The target was a PBS lyase from Methanospirillum.

Target sequence: MNSHSTNKIAVLIKELYHPNKECRAKTVQKVVKYGNEAVEPLLSLLHDPDWRIRYRAAEALGLIRSIEPVQELIQACNDEKDHVRYMAAKSLGIIRDARAVQTLIHMLNDEHQYTRGIAATGLALIGDSTAKREIEAALARETDQTVKEKMIQSLKTLNGE

Starting minibinder sequence: DDALDEFFRFFDPDYFVWFLSEEDDEPETESDRALRRAFRRLRRARSGSRRRQRRARLEFALLWVDAYSGDEDMLEALERALRR

In silico complex, binder last:
């Protein structure tokens, strides 16, 4: 265990609470460089009362690209805040672990259009062809043109096009 | 442009408007103003040439990633794409 790294991560975790959104984004870049060492502190932040902190924790966990937080990110896909659900789904797509497939299929019915779009993108990146029928059904229901385009592209990707 | 296509696979420019509308009690920053200008150019470019569309997409993506994304690898990839 490296107490120097632990102290630096703790400082960066505190900096994620900066009131300025640009500073929070830059802090994520720094936290991600610690890789797996940052995962446990970031998991705690997925329960923060401030959705902006939960959002950045989900982002950082995805950018680390470890499969370690996959179950916690799956839970974050049920967050009350649409921005957090979006980022959790995006991060699961970045990690590309098959455990996320059923959760992302559920999110094709999310109330928020951008979350539906990112769910389709995530399924295509994971590449599990069992999602094709579910994306087709979601596309038939979808009313937002940008989200429809993402679902169509996702189906093309899953079809090898 | 693999990096540019990858960015827009995950990102809808209208998300920018949604994200800021939910975050901001804060004063508008220079990054916010630059992004609003880039968003308008992106919308206007939809009916333009492929070259104009590519430039507008790169400008928007770079401004967003530089200011509001934690994804440094994407920033570097987009910067390389700009130089082509």
């Amino acid at each position: 265990m490296n107490s120097h790294s632990t102290n630096k991560i703790a400082v960066l975790i505190k900096e994620l609470y900066h009131p300025n959104k640009e500073c929070r984004a830059k802090t994520v870049q720094k936290v991600v460089k610690y890789g797996n060492e940052a995962v446990e502190p970031l998991l705690s932040l997925l329960h923060d009362p401030d959705w902006r902190i939960r959002y950045r924790a989900a982002e950082a966990l995805g950018l680390i690209r470890s499969i370690e937080p996959v179950q916690e990110l799956i839970q974050a896909c049920n967050d009350e805040k649409d921005h957090v659900r979006y980022m959790a789904a995006k991060s699961l797509g970045i990690i590309r672990d098959a455990r996320a497939v059923q959760t992302l299929i559920h999110m094709l019915n999310d109330e928020h259009q951008y979350t539906r779009g990112i769910a389709a993108t995530g399924l295509a990146l994971i590449g599990d062809s069992t999602a094709k029928r579910e994306i087709e059904a979601a596309l038939a229901r979808e009313t937002d043109q940008t989200v429809k385009e993402k679902m169509i592209q996702s189906l093309k990707t899953l079809n090898g096009e | 442009d693999d990096a540019l296509d990858e960015f827009f696979r995950f990102f809808d420019p209208d998300y920018f408007v949604w994200f800021l509308s939910e975050e901001d009690d804060e004063p508008e920053t220079e990054s916010d103003r630059a992004l609003r200008r880039a968003f308008r150019r992106l919308r206007r470019a939809r009916s333009g040439s492929r070259r104009r569309q590519r430039r507008a997409r790169l400008e928007f993506a770079l401004l967003w990633v530089d200011a509001y994304s934690g994804d440094e690898d994407m920033l570097e990839a987009l910067e390389r794409a700009l130089r082509r």

All structures and binding effects reported here, however plausible, were computed rather than measured.

The D14H/Y15R/E23R mutant looked, in the prediction, like a far worse binder than the starting design, which remained the incumbent. Binder Tyr15 had hydrogen-bonded to target Tyr55 and packed against Tyr86 and Tyr114. Arg15 kept the packing but bonded to Tyr86 instead. Binder His14 retained only the backbone hydrogen bond to target Tyr114, and binder Arg23 made no stable contact. An arginine may have suited this aromatic patch less well than a ring, although the mutations were not separated.

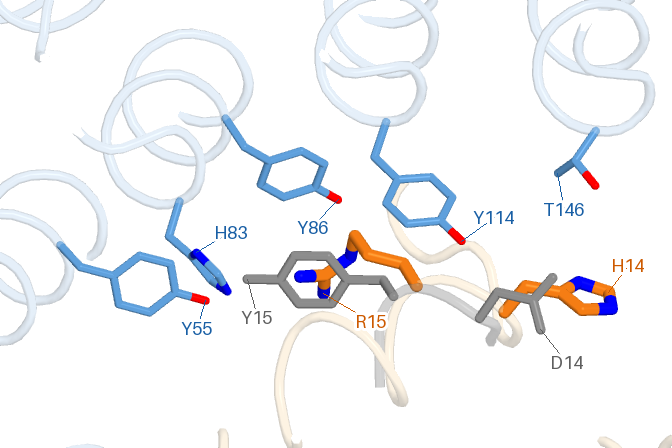
Y15R and D14H near target Tyr55, Tyr86 and Tyr114, with old side chains in gray, new ones in orange and target residues in blue. The close-ups each come from a single predicted structure, whose polar contacts are dashed; some don't hold up in repeat predictions, and the text doesn't count them.

A3I/W18R/E28D was expected to bind more tightly than the incumbent, and replaced it. Binder Trp18 had lain against target Asp82, His83, Tyr86, His112 and Tyr114, whereas Arg18 packed only on Tyr114. However, binder Tyr15 now reached target His112, and binder Glu22 hydrogen-bonded to target His83, despite nearing the like charge of Asp82. Removing the bulky indole may have let these neighbors settle. Binder positions 3 and 28 made no stable contact before or after.

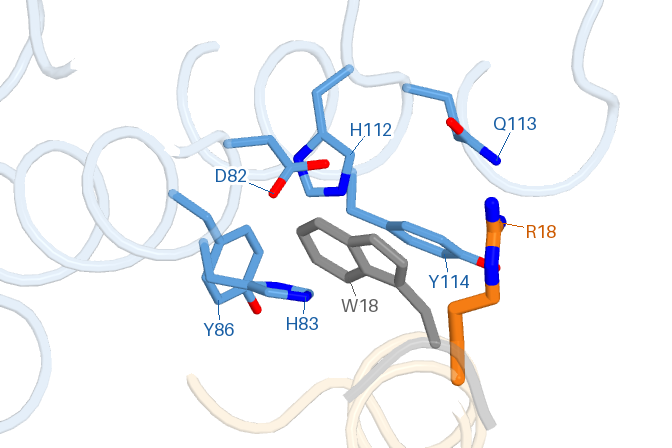
W18R with target Asp82, His83, Tyr86, His112 and Tyr114.

With F10Y/R18Q/D71M, predicted affinity held about steady, and the incumbent was kept. Binder Tyr10 preserved the phenylalanine's packing on target Ile94 and Leu125 and added a hydrogen bond to Arg96. Binder Gln18 packed on target Tyr114 as arginine had, and binder Met71 reached target Gln29. The additions were either minor or offset by the loss of the bond between binder Glu22 and target His83.

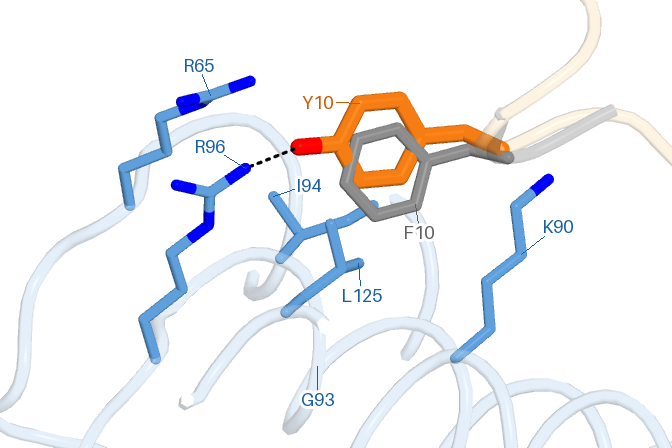
F10Y with target Lys90, Ile94, Arg96 and Leu125.

The F10V/D12P/Y68K mutant was predicted to bind far less strongly than the incumbent. It could not be placed reliably on the target, so its contacts were unknown. Binder Phe10 had covered target Ile94 and Leu125, binder Asp12 had rested on target Lys150, and binder Tyr68 on target Lys21, Glu22 and Ala25. Shrinking the first, stiffening the loop at the second and charging the third could each have been costly.

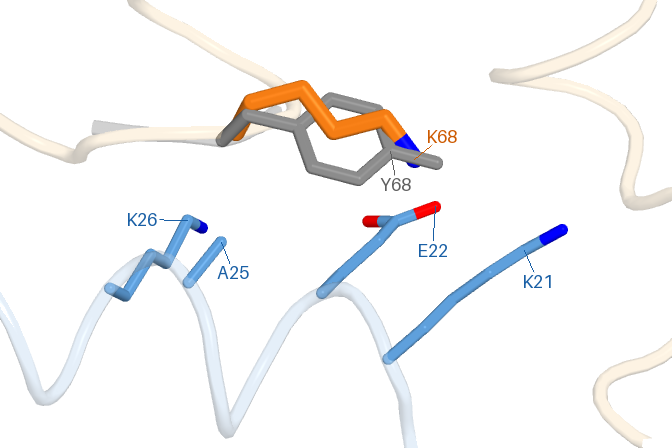
Y68K, laid onto the earlier design's pose, with target Lys21, Glu22, Ala25 and Lys26.

For R9I/S21D, modelled binding improved, and the mutant became the incumbent. Binder Arg9, in the first helix, had packed on target Leu125 while lying close to the positive Arg96. Ile9 kept the hydrophobic contact without that likely repulsion. Binder Asp21, like the serine before it, formed no lasting contact, but nearby Glu23 gained a salt bridge to target Lys21. Either change could have outweighed the lost packing of binder Asp12 on target Lys150.

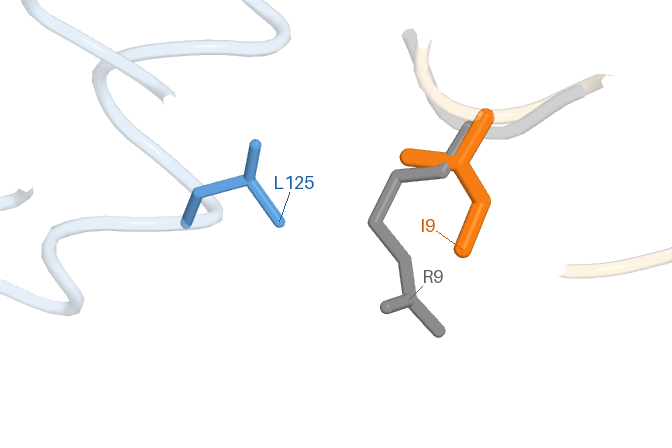
R9I beside target Leu125.

The computed verdict on Y15Q/D25P was far worse than the incumbent. Binder Tyr15 had nestled among target His83, Tyr86, His112 and Tyr114. Gln15 hydrogen-bonded to both histidines but packed only on the tyrosines, suggesting that polar bonds could not replace a ring. Binder Pro25 also gave up the aspartate's salt bridge to target Arg52, and the link from binder Glu23 to target Lys21 disappeared.

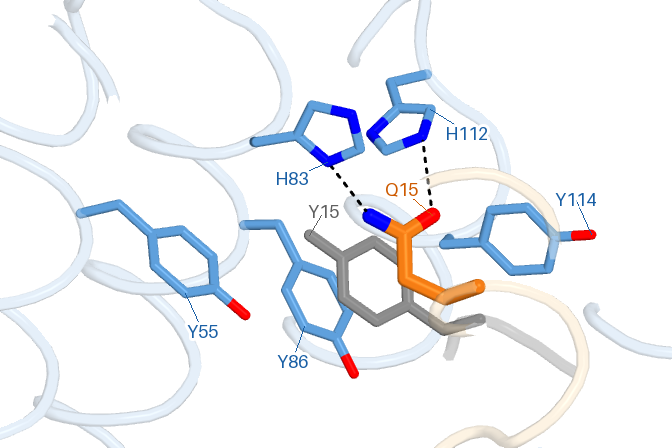
Y15Q with target His83, Tyr86, His112 and Tyr114.

E26M/S69G looked like a far worse binder than the incumbent in the model. Glu26, in the binder loop after the second helix, had packed on target Lys21 and formed salt bridges with Arg24 and Arg52. Met26 merely grazed target Pro19. Binder position 69 was peripheral as either serine or glycine, so the missing negative charge was the likelier cause, though glycine may also have loosened the fourth helix.

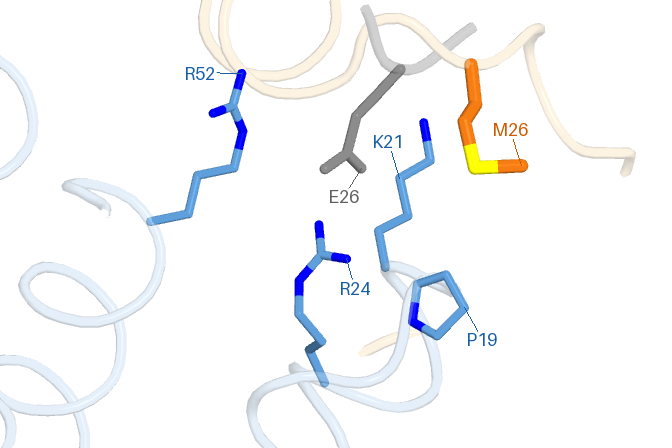
E26M with target Pro19, Lys21, Arg24 and Arg52.

Y15D/L63A/S69G was expected to bind far more weakly than the incumbent. Binder Asp15 hydrogen-bonded to target Tyr86 and formed a salt bridge with Lys150, but abandoned His83 and His112. The binder shifted, and its Phe19 moved from target Trp51 and Tyr55 to Asp82, Tyr86 and Tyr114. The tyrosine had perhaps held the second helix in register. Binder positions 63 and 69 had little or no target contact, though effects on the fold remained possible.

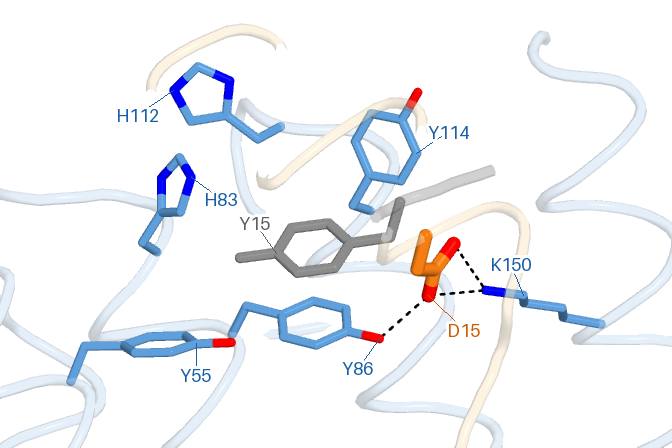
Y15D with target His83, Tyr86, His112, Tyr114 and Lys150.

With D12S/E22K/D25S, predicted affinity fell far below that of the incumbent. The binder serines forfeited the salt bridges of Asp12 to target Lys150 and of Asp25 to target Arg52. Binder Lys22 might have complemented target Asp82, but it scarcely reached that residue and lost the hydrogen bond to His83. New polar contacts with target Thr146 and Glu149 apparently did not compensate.

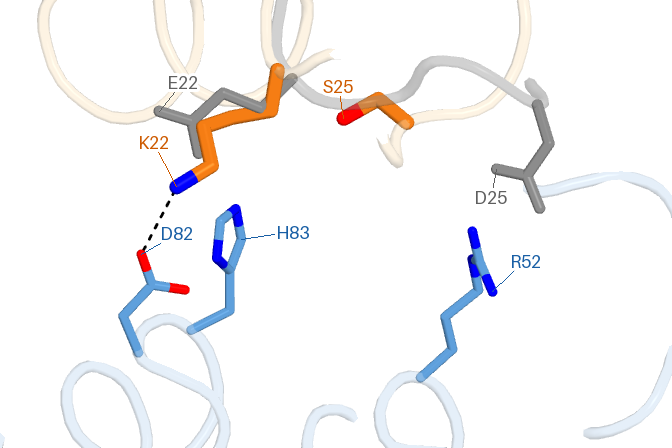
E22K and D25S with target Arg52, Asp82 and His83.

The T29I/D66A mutant was predicted to bind less strongly than the incumbent. Binder Ile29 still packed on target Glu22 but lacked the hydroxyl with which threonine had bonded to it. Binder Ala66 retained the hydrogen bond to target Lys26, which needed only the backbone. Salt bridges from binder Glu23, Asp25 and Glu26 were also lost, hinting that Thr29 had helped to position their loop.

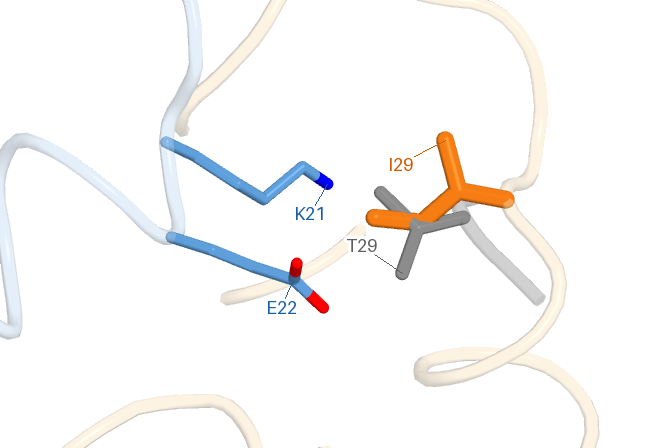
T29I with target Lys21 and Glu22.

For R18K/F19M/L20K, modelled binding worsened relative to the incumbent. Binder Lys18 still lay on target Tyr114, and binder Met19 met target Trp51, Tyr55 and His83 as phenylalanine had. Binder Lys20, however, put a positive charge beside target Lys21, which leucine had only brushed. Repulsion was a plausible cause, as binder Glu23 and Asp25 lost their salt bridges, although Asp24 gained one.

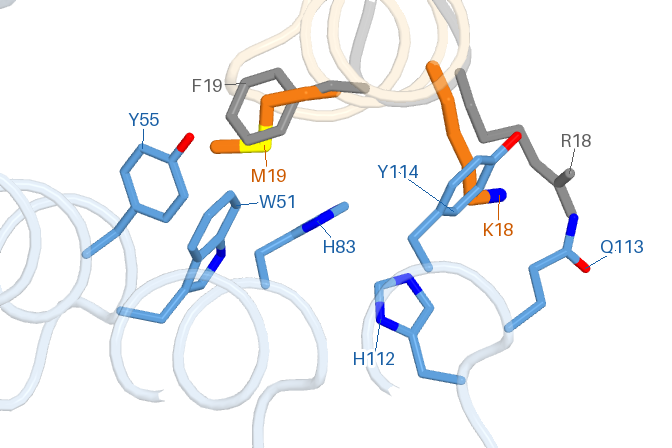
F19M and R18K with target Trp51, Tyr55, His83 and Tyr114.

The computed verdict on D12S/E23D/A67T was far worse than the incumbent. Binder Ser12 exchanged the salt bridge to target Lys150 for packing on Tyr114. The shorter binder Asp23 paired with target Arg24 rather than Lys21, and binder Thr67 pressed on target Glu22, which alanine had hardly met. The binder changed position, with its Ile9 leaving target Leu125 and its Tyr15 leaving target His112. No one mutation could be blamed.

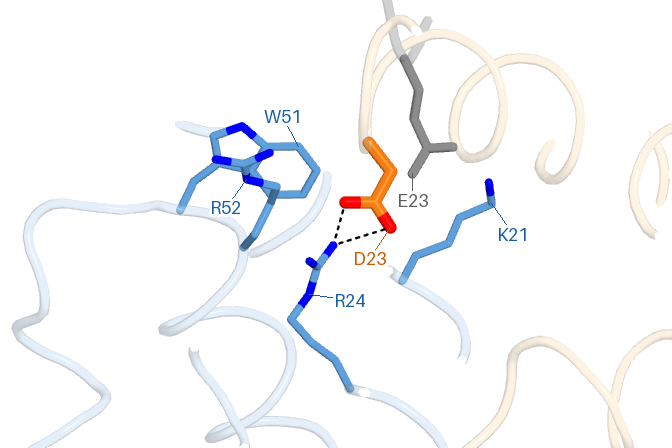
E23D with target Lys21, Arg24, Trp51 and Arg52.

Y15I/R18W/Y68I looked, by prediction, like a far worse binder than the incumbent, and yielded no dependable binding mode. It removed binder Tyr15 from the aromatic patch around target Tyr86 and binder Tyr68 from target Glu22 and Ala25. Tryptophan at binder position 18 had been compatible with a defined complex in the starting design, so the missing tyrosines were the stronger suspects.

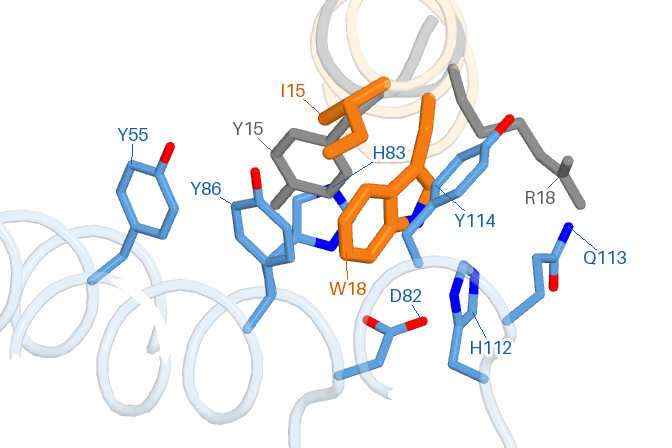
Y15I and R18W with target His83, Tyr86, His112 and Tyr114.

E6D/D66E was expected to bind about as tightly as the incumbent, which was retained. Both mutations conserved charge. Binder position 6 had no persistent contact in either form, and binder Glu66 kept the backbone hydrogen bond to target Lys26, for which side-chain length presumably mattered little.

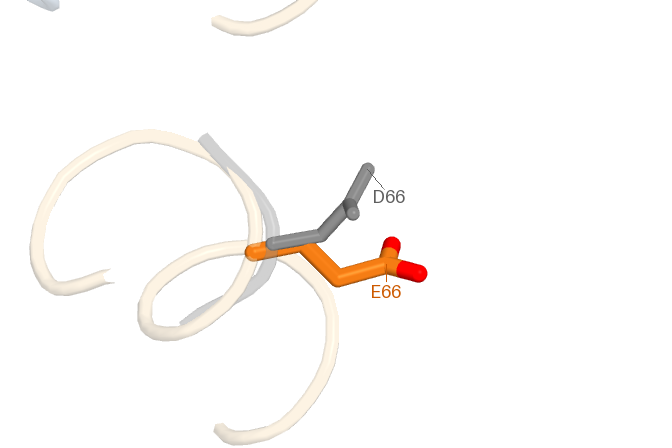
D66E, with no target residue close enough to be drawn.

With E6D/E23L/A67D, predicted affinity dropped far below that of the incumbent. Binder Leu23 traded the salt bridge to target Lys21 for packing on Lys21, Trp51 and Tyr55 and backbone bonds to Arg24 and Arg52. Binder Asp6 stayed clear of the target. Binder Asp67 only skirted target Glu22 and Lys26, but neighboring Tyr68 lost its contact with target Ala25. These contacts did not readily explain so large a fall.

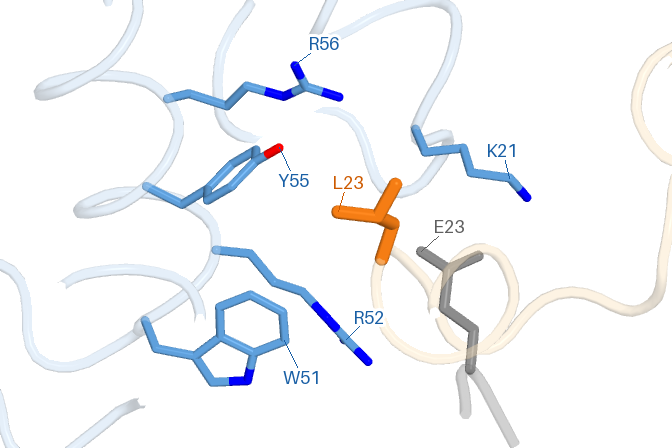
E23L, with the old binder laid onto the new pose, beside target Lys21, Trp51, Arg52 and Tyr55.

The E22Y/G70Q mutant was predicted to bind far less strongly than the incumbent. Binder Tyr22 removed the like charge near target Asp82 but lost the hydrogen bond to His83, perhaps being too large for the site. Binder Gln70 packed on target Lys26, while the backbone bond from binder Asp66 to that lysine vanished, possibly because the loop had depended on glycine's flexibility.

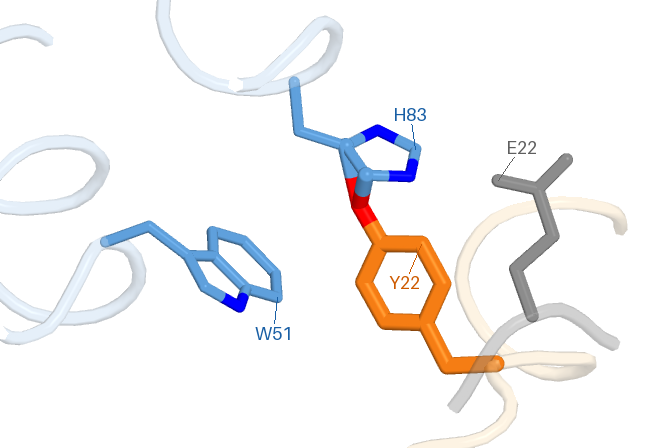
E22Y with target Trp51 and His83.

For E22D/E23L/D28E, modelled binding improved, and the mutant became the incumbent. Binder Asp22 kept the hydrogen bond to target His83 and now also packed on it, though still near Asp82. Binder Leu23 replaced its predecessor's salt bridge with packing on target Lys21, Trp51 and Arg52, while binder position 28 remained marginal. Elsewhere, binder Glu6 paired with target Arg65, and binder Phe10 gained packing on target Lys90 and Ile118. Since E23L appeared here, and E6D in a neutral mutant, A67D became the likeliest source of the fall in E6D/E23L/A67D.

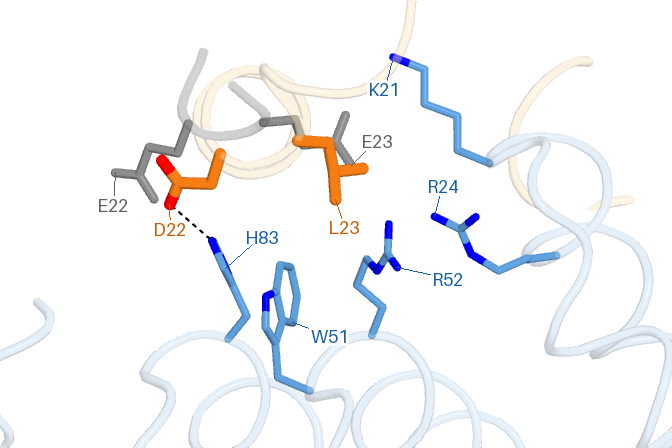
E22D and E23L with target Lys21, Trp51, Arg52 and His83.

This last incumbent was the best design overall, combining A3I/R9I/W18R/S21D/E22D/E23L, with Glu28 restored. It had a confidently modelled interface and was predicted to bind far better than the start.

Final sequence: DDILDEFFIFFDPDYFVRFLDDLDDEPETESDRALRRAFRRLRRARSGSRRRQRRARLEFALLWVDAYSGDEDMLEALERALRR

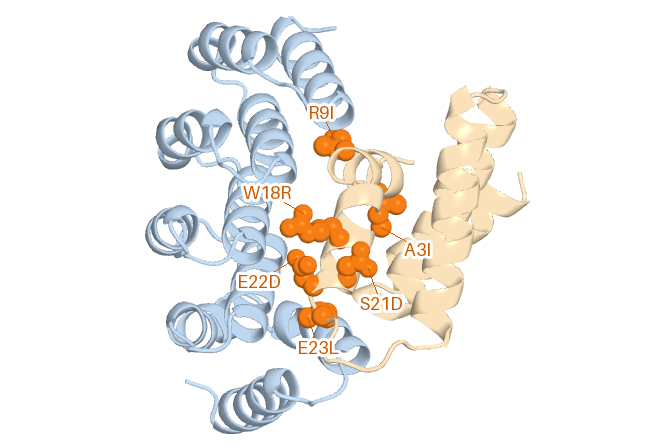
The final complex, with the target in pale blue, the binder in pale orange and side chains that differ from the start as orange spheres.

Although no mutation was tested alone, the predictions favored a consistent set of features. On the hydrophobic side, they favored Ile9 and an aromatic residue at binder position 10 against the target surface around Ile94 and Leu125. They favored binder Tyr15 among target His83, Tyr86, His112 and Tyr114, and binder Tyr68 over target Lys21, Glu22 and Ala25; every mutant lacking either tyrosine fared far worse. Binder Phe19 and Leu23 covered target Trp51, and a flexible arginine or glutamine served at binder position 18.

On the polar side, the predictions favored acidic binder residues facing the target's basic ones, notably Asp12 near Lys150 and Asp25 and Glu26 near Arg24 and Arg52. They also favored an acid at binder position 22 bonded to target His83, and binder Thr29 bonded to target Glu22. Binder position 66 acted through its backbone and tolerated glutamate. The changes to avoid appeared to be positive charge near target Lys21 or Arg96, lysine or tyrosine at binder position 22, and replacement of binder Ala67, Ser69 or Gly70, even where a substitution added contacts.